The site on this target, a bacterial toxin 50 domain-containing protein, posed a problem of mixed chemistry. Lysines, an arginine and histidines shared the surface with loop asparagines and nonpolar side chains, and polar groups are costly to bury unless a partner replaces their water.

Target sequence: MAPGFPEALSARQSADEAIEAVQAADKAPDTTDATRGFFTPKIEEGKQGKHIPGHNNFMPGKSEFTHPDPQHLVDNFAGTGQPANNVPRGQPGFKERVDFGQIIGNYVDPSTGEKLPTTKGIIHYSKAGVHIVPARP

Starting design, a 63-residue minibinder: MTLEEAKQKAIELYYAGEYAKLNELLDEDRMEALAKAQGLYEYFESADQLIAAILEDEERRRQ

Predicted complex (target, then binder):
Amino acid sequence: MAPGFPEALSARQSADEAIEAVQAADKAPDTTDATRGFFTPKIEEGKQGKHIPGHNNFMPGKSEFTHPDPQHLVDNFAGTGQPANNVPRGQPGFKERVDFGQIIGNYVDPSTGEKLPTTKGIIHYSKAGVHIVPARP
Amino acid sequence: MTLEEAKQKAIELYYAGEYAKLNELLDEDRMEALAKAQGLYEYFESADQLIAAILEDEERRRQ
Repeated sequence: MAPGFPEALSARQSADEAIEAVQAADKAPDTTDATRGFFTPKIEEGKQGKHIPGHNNFMPGKSEFTHPDPQHLVDNFAGTGQPANNVPRGQPGFKERVDFGQIIGNYVDPSTGEKLPTTKGIIHYSKAGVHIVPARP
Repeated sequence: MTLEEAKQKAIELYYAGEYAKLNELLDEDRMEALAKAQGLYEYFESADQLIAAILEDEERRRQ
């Protein structure tokens, strides 16, 4: 019987350390006004509601966010996307493009009004919180 | 601030590389209003993209 348990733990520790290093480097804030570490931004209801059909703030013609839990999506995906503007990561105004891997709503074509289901969204960061805008699939 | 004033300020910020201020000035609603006012009905992910598109469109119109 080979002594695989200590080796298995060692291999898992090495993988865990590598994952943590990648996650830390991937989530590291920019060097400017970035926070001291990672945080889970809170959904800004007023702005998110502009995209939620049936919400008091809903604005017809905007992309439509239909997933029941935008905070859960932010909790799991914030910091993982591709930058969508030139604002440094970690600063207010930063935007990132994320593929959430599940339908989050409808993209609405500004020129035609055509609606297309999408798994993709732009996370908008502000001082007051964040919101998700469904993006072109 | 009028939409035209916001456009001119945004162009200044864009050329200055002040992208945080640019995206604060042109929030989602102003971006949409400005794009429509320019006759640009494309999908824009950010104020950076919109201003670049406006500058390109204005250059084409001058030719």

Every structure and binding outcome here was computed, not measured. Mutations are always in the binder, and each round was made from, and compared with, the best design so far, which I call the working design.

## Round 1: D29E and S46K

If I had to sum up the prediction for D29E with S46K, it'd be much worse. D29, in helix 3, had formed salt bridges with target K50 and K62, while loop residue S46 hydrogen-bonded to the backbone of target A84. The variant could not be placed reliably, and neither mutation can be blamed alone.

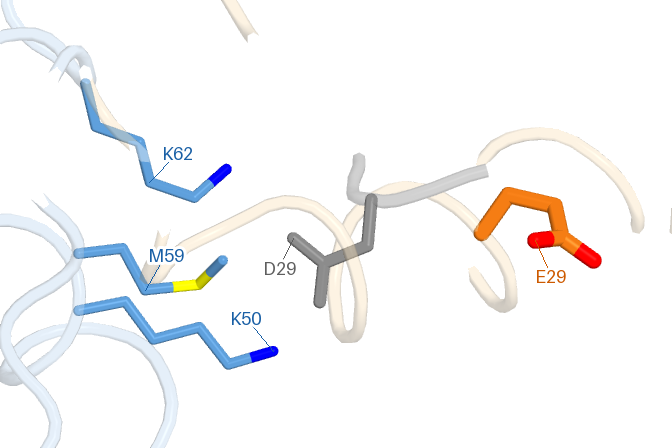
D29E overlaid on the earlier pose, with the old side chain gray, the new one orange, and target K50, M59 and K62 blue. Throughout, dashed lines are the polar contacts of just the one model drawn; the discussion ignores those that don't recur across predictions.

## Round 2: N23D

Here is the call for N23D: predicted binding went up. In helix 2, N23 had hydrogen-bonded to target N85 and rested against V87. Aspartate instead met target G93 and formed a salt bridge with K95, which lost its hydrogen bond to the binder's E45 backbone. The charge pair plausibly outweighed the losses, and N23D entered the working design.

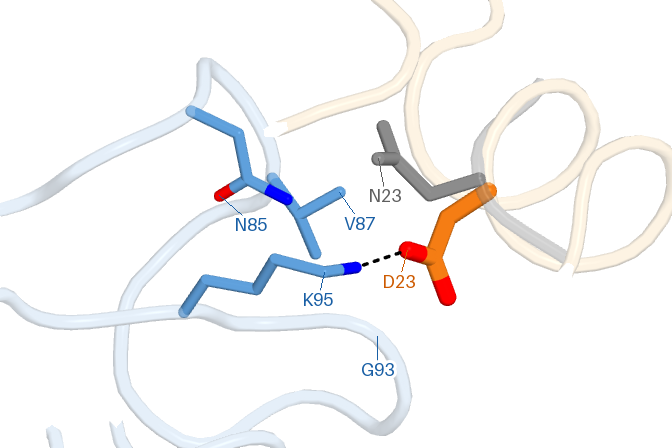
N23D with target N85, V87, G93 and K95.

## Round 3: E45Y

The E45Y variant was predicted to be less able to bind. Loop residue E45 had paired with target R97 and lain against I122. Tyrosine kept I122 and reached A84, but that salt bridge vanished, as did the one between binder E28 and target K62. Extra packing apparently did not repay the loss.

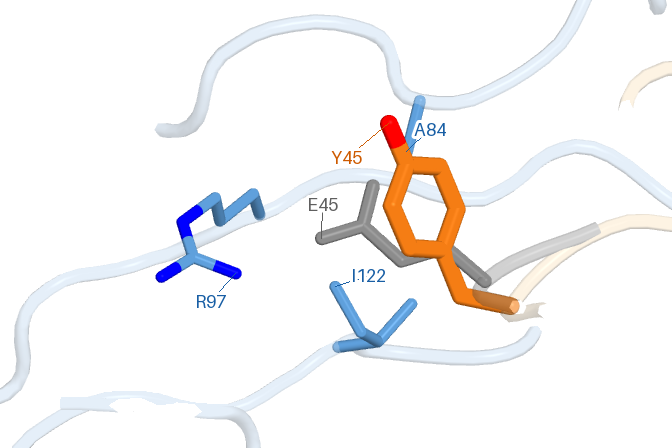
E45Y with target A84, R97 and I122.

## Round 4: Y41L

Y41L was predicted to reduce affinity sharply. Loop residue Y41 had leaned on target S111, and their backbones shared a hydrogen bond. Leucine gave no trustworthy complex. Since it could offer the same backbone bond, I suspect the ring helped shape the loop.

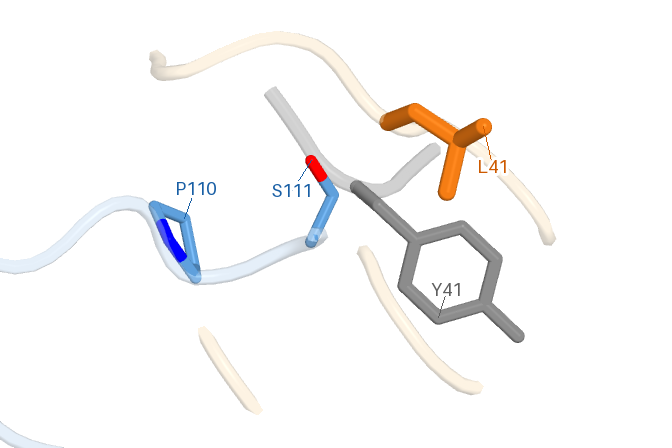
Y41L with target P110 and S111.

## Round 5: A20S and D23L

Consider A20S with D23L. Modelled affinity fell steeply, and the binder's placement became uncertain. A20, in helix 2, had only grazed target V87, Q91 and P92. Leucine could not replace D23's salt bridge to target K95, a likely cost, though the two mutations were not separated.

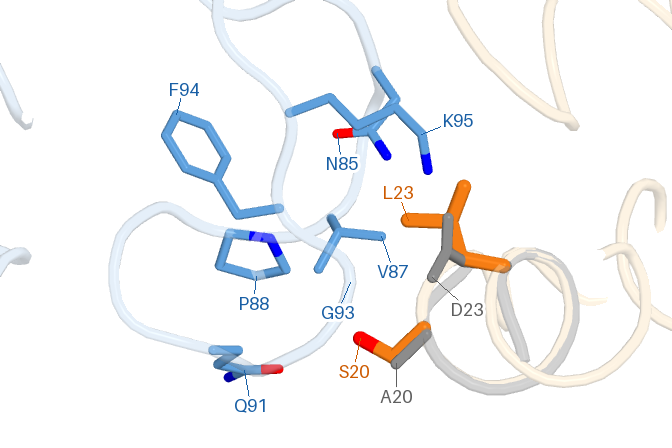
A20S and D23L overlaid on the earlier pose, near target V87, Q91, G93 and K95.

## Round 6: D48E

In a word, the prediction for D48E was better. From helix 4, both acids touched target N85 and hydrogen-bonded to the backbone and side chain of N86; glutamate lost only the packing against N86. The contacts do not explain the gain, though a longer reach may have eased the geometry. D48E joined N23D in the working design.

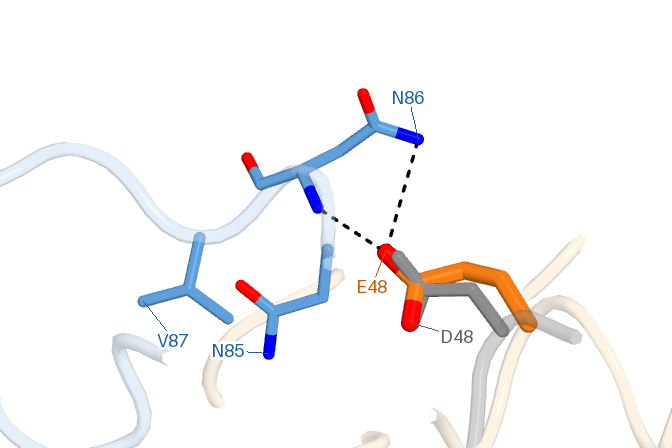
D48E with target N85, N86 and V87.

## Round 7: E28D and E45M

For E28D with E45M, the call was that predicted binding dropped a long way. E28, in helix 3, had hydrogen-bonded to target H51 and H131 and paired with K62. This variant shortened that acid and removed target R97's charged partner. No dependable pose emerged, and either change could have been responsible.

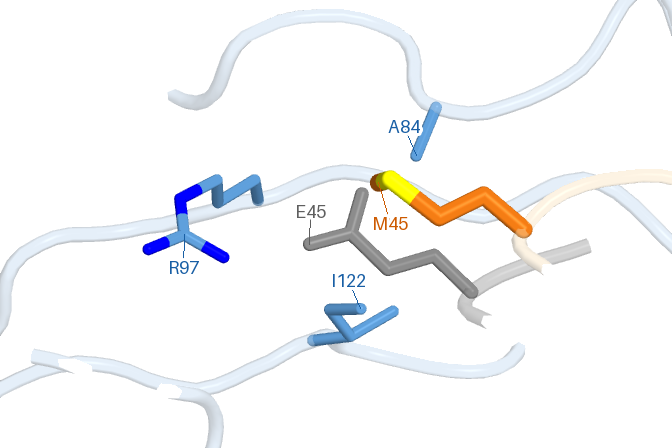
E45M with target A84, R97 and I122.

## Round 8: Y41L

Y41L, now alongside E48, was expected to leave the binder far less able to bind. Again there was no credible complex in which to check the contact with target S111, so D48E had not made leucine tolerable.

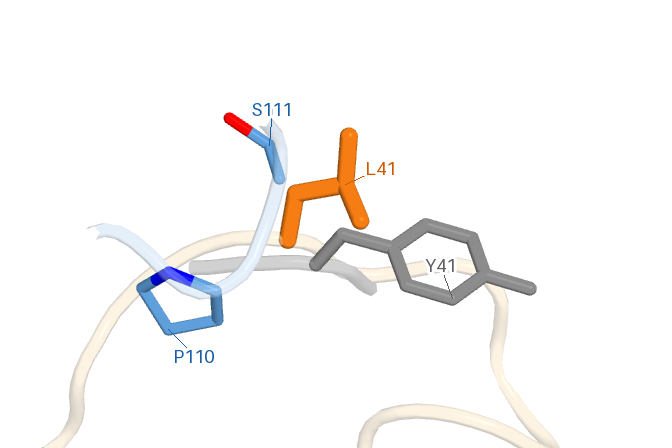
Y41L overlaid on the earlier pose, with target P110 and S111.

## Round 9: L25F

L25F was predicted to weaken affinity greatly. L25, in helix 2, had made no consistent contact with the target, and the variant's position was unresolved. The contacts offer no explanation.

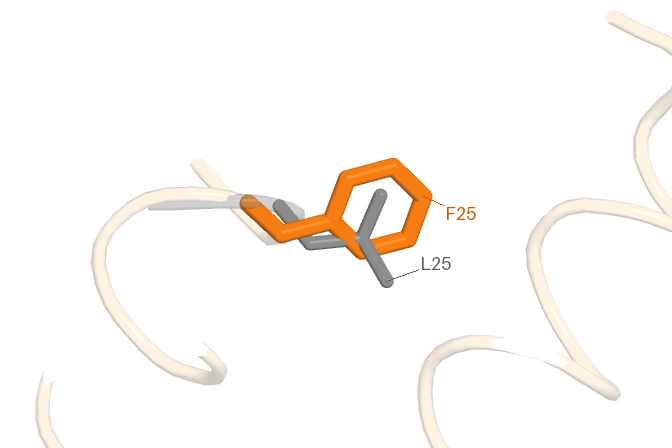
L25F overlaid on the earlier pose, with no target residue close enough to draw.

## Round 10: E45R

Take E45R: computed affinity was much lower. The salt bridge to target R97 and the packing against I122 gave way to glancing contacts with A84 and K95, and binder S46 lost touch with target N85. A positive charge was probably unwelcome near R97 and K95.

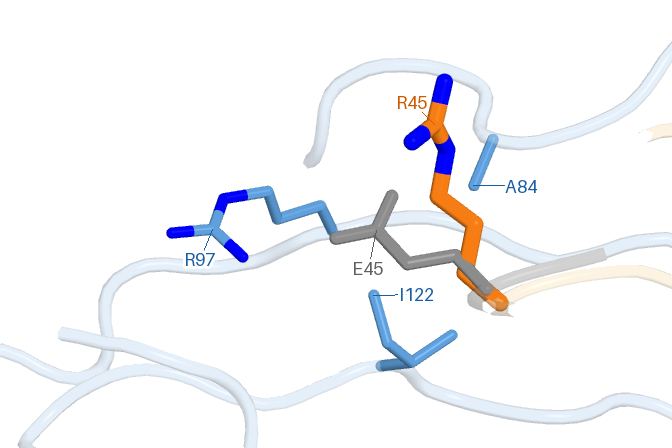
E45R with target A84, R97 and I122.

## Round 11: D23N and Y41L

I'd sum up the prediction for D23N with Y41L as far worse. N23 traded target G93 and K95 for N85 and V87. L41 kept both the backbone bond and the packing with target S111, yet the pose shifted and binder Y19 left target V87. Leucine was the likelier culprit, given its earlier showings.

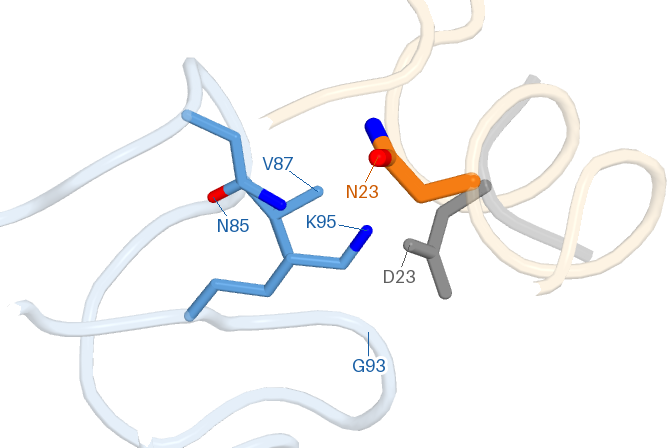
D23N with target N85, V87, G93 and K95.

## Round 12: Y43I and E45D

The call for Y43I with E45D was a steep fall in predicted binding. Loop residue Y43 had rested on target Y107 and P110, and E45 had reached R97. Losing the ring or shortening the acid could each have hurt, but the modelled complex was too uncertain to tell.

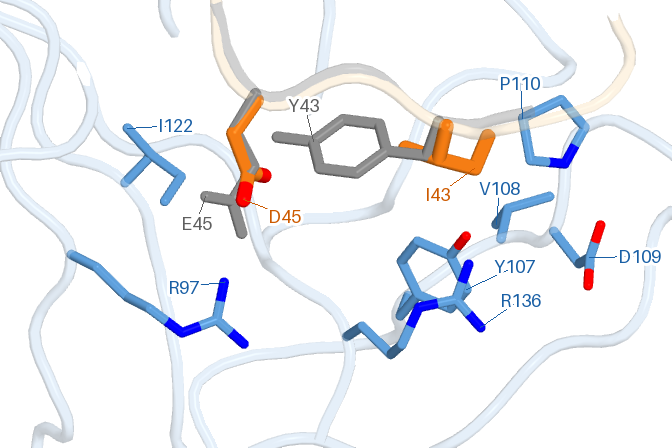
Y43I and E45D overlaid on the earlier pose, near target R97, Y107, P110 and I122.

## Round 13: D23Y

The D23Y variant was predicted to bind much less well. Tyrosine lay against target G93 and K95, but the salt bridge was gone. The binder's E45 backbone regained its hydrogen bond to K95, apparently too little to compensate.

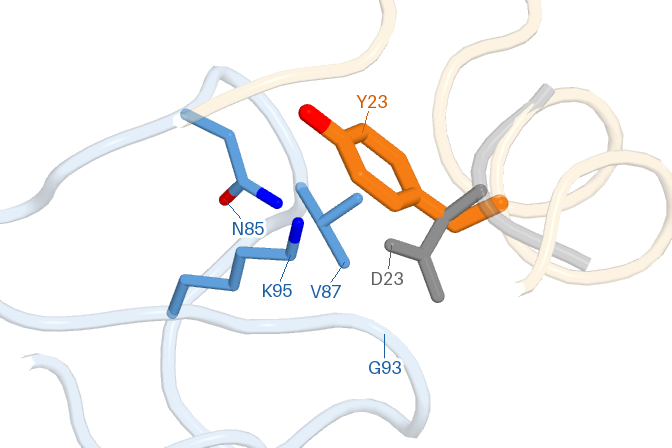
D23Y with target N85, V87, G93 and K95.

## Round 14: Y43E

Y43E was predicted to cut affinity severely, and the binder found no convincing placement. Glutamate replaced the ring that had covered target Y107 and P110, presumably putting a charge where a nonpolar face was needed.

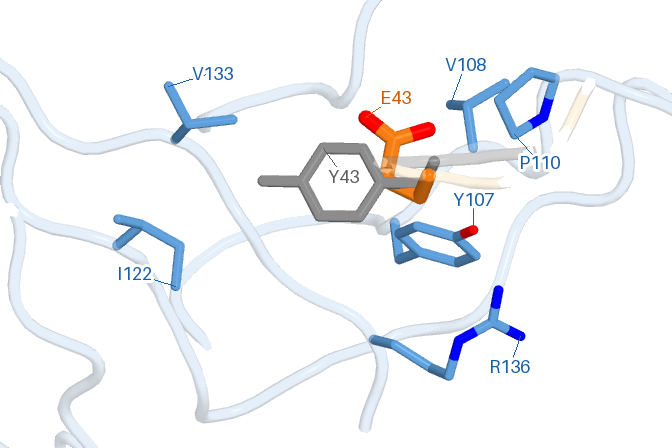
Y43E overlaid on the earlier pose, near target Y107, P110, I122 and V133.

## Round 15: E28Q

Consider E28Q. Expected affinity was greatly lowered, with no reliable pose. Glutamine matches glutamate's length and can hydrogen-bond to histidines, but it cannot form a salt bridge with target K62. That suggested the charge mattered.

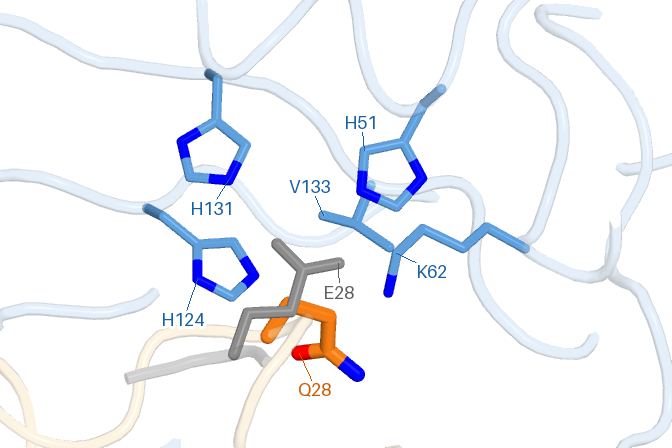
E28Q with target H51, K62, H124 and H131.

## Round 16: D23F

My summary of the prediction for D23F would be much worse. Phenylalanine sat against target P92 and G93 without pairing with K95, although the binder's E45 backbone again bonded to that lysine. As with tyrosine, a bulky ring seemed a poor substitute for a small polar group.

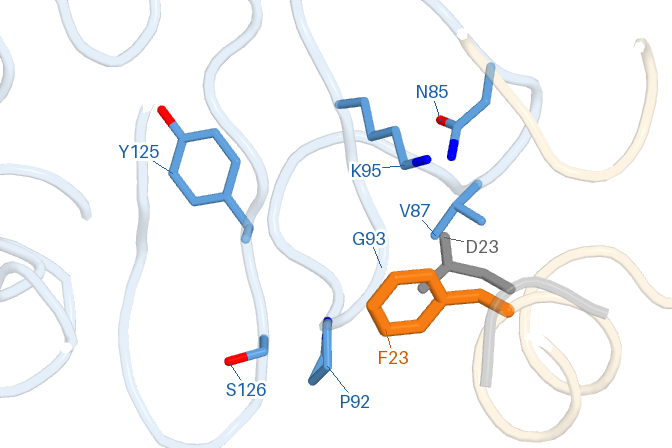
D23F with target N85, V87, P92, G93 and K95.

## Round 17: E28D

Here is the call for E28D alone: predicted binding was far down, and the pose was in doubt. Aspartate kept the charge but was a methylene shorter, probably too short to span target H51, H131 and K62. This mutation could have accounted for round 7 by itself.

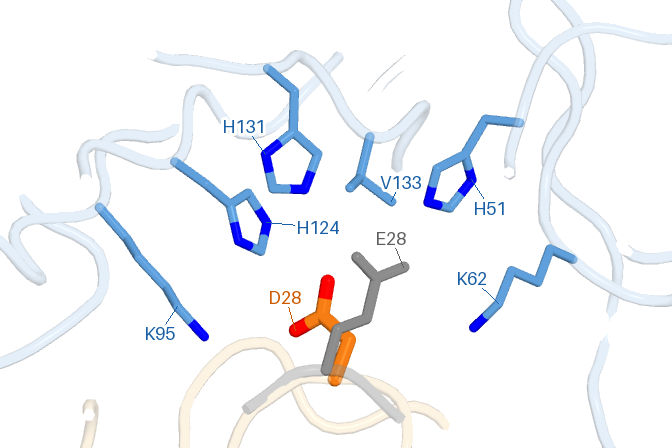
E28D with target H51, K62, H124 and H131.

## Round 18: D23N and L25F

D23N with L25F was predicted to leave the binder better able to bind. N23 gave up the salt bridge to target K95, hydrogen-bonded to N85, and nestled against N85, V87 and G93. Binder E24 gained target P92, the binder's E45 backbone recovered target K95, and binder Y19 lost target V87.

F25 still made no consistent target contact, and alone it had fared very badly. Perhaps it adjusted helix 2 in a way that suited asparagine, but D23N was never tested singly on this background, so the credit belongs to the pair. Both entered the working design.

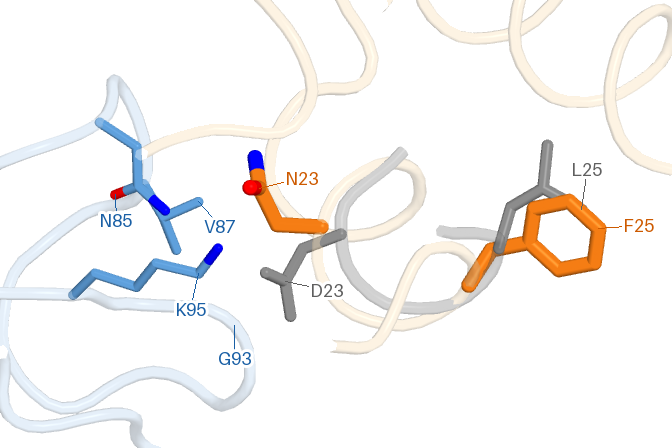
D23N, from the variant also carrying L25F, with target N85, V87, G93 and K95.

## Round 19: Y43F

Y43F was predicted to leave affinity about unchanged. Phenylalanine kept tyrosine's contacts with target Y107, P110 and I122 and added V133, suggesting that the ring mattered and the hydroxyl was dispensable. The working design retained Y43.

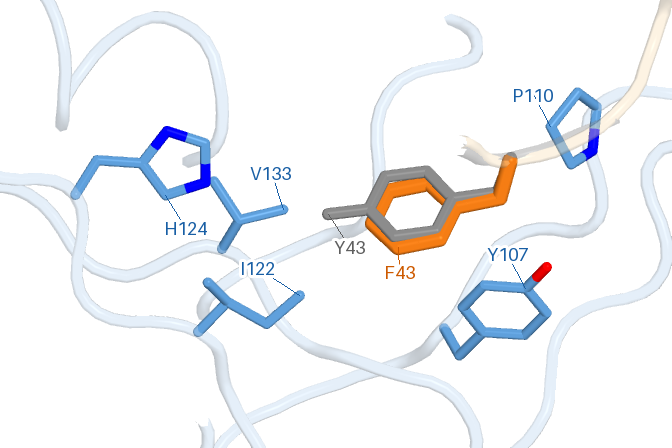
Y43F with target Y107, P110, I122, H124 and V133.

## What the target wants

The best design came from round 18 and differed from the start by L25F and D48E, position 23 having returned to asparagine. It was predicted to bind far better than the starting design, with a confidently modelled interface.

Final design: MTLEEAKQKAIELYYAGEYAKLNEFLDEDRMEALAKAQGLYEYFESAEQLIAAILEDEERRRQ

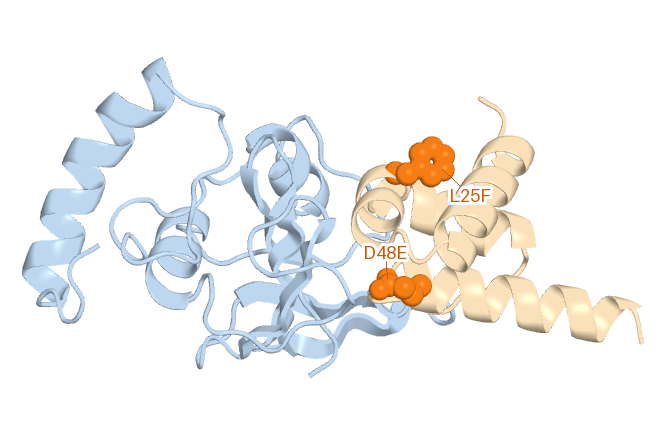
The final complex, with the target pale blue, the binder pale orange and side chains that differ from the start as orange spheres.

The predictions favored acids facing the target's basic residues. Binder position 28 needed both the length and charge of glutamate for target H51, H131 and K62, while D29 and E32 supplied further salt bridges to the K50 and K62 patch, though neither was tested alone. Glutamate was also preferred at binder position 45, opposite target R97, and at 48, against target N86.

In the binder's loop, the models favored tyrosine over leucine at 41, beside target S111, and either tyrosine or phenylalanine at 43, over target Y107, P110 and I122. Binder position 23 suited a small polar residue: aspartate in the starting context, or asparagine when paired with F25.

The changes to avoid, on these predictions, were shortening or neutralizing E28, putting a ring or a positive charge at 45, removing the ring at 41 or 43, placing an aromatic at 23, and introducing F25 alongside D23.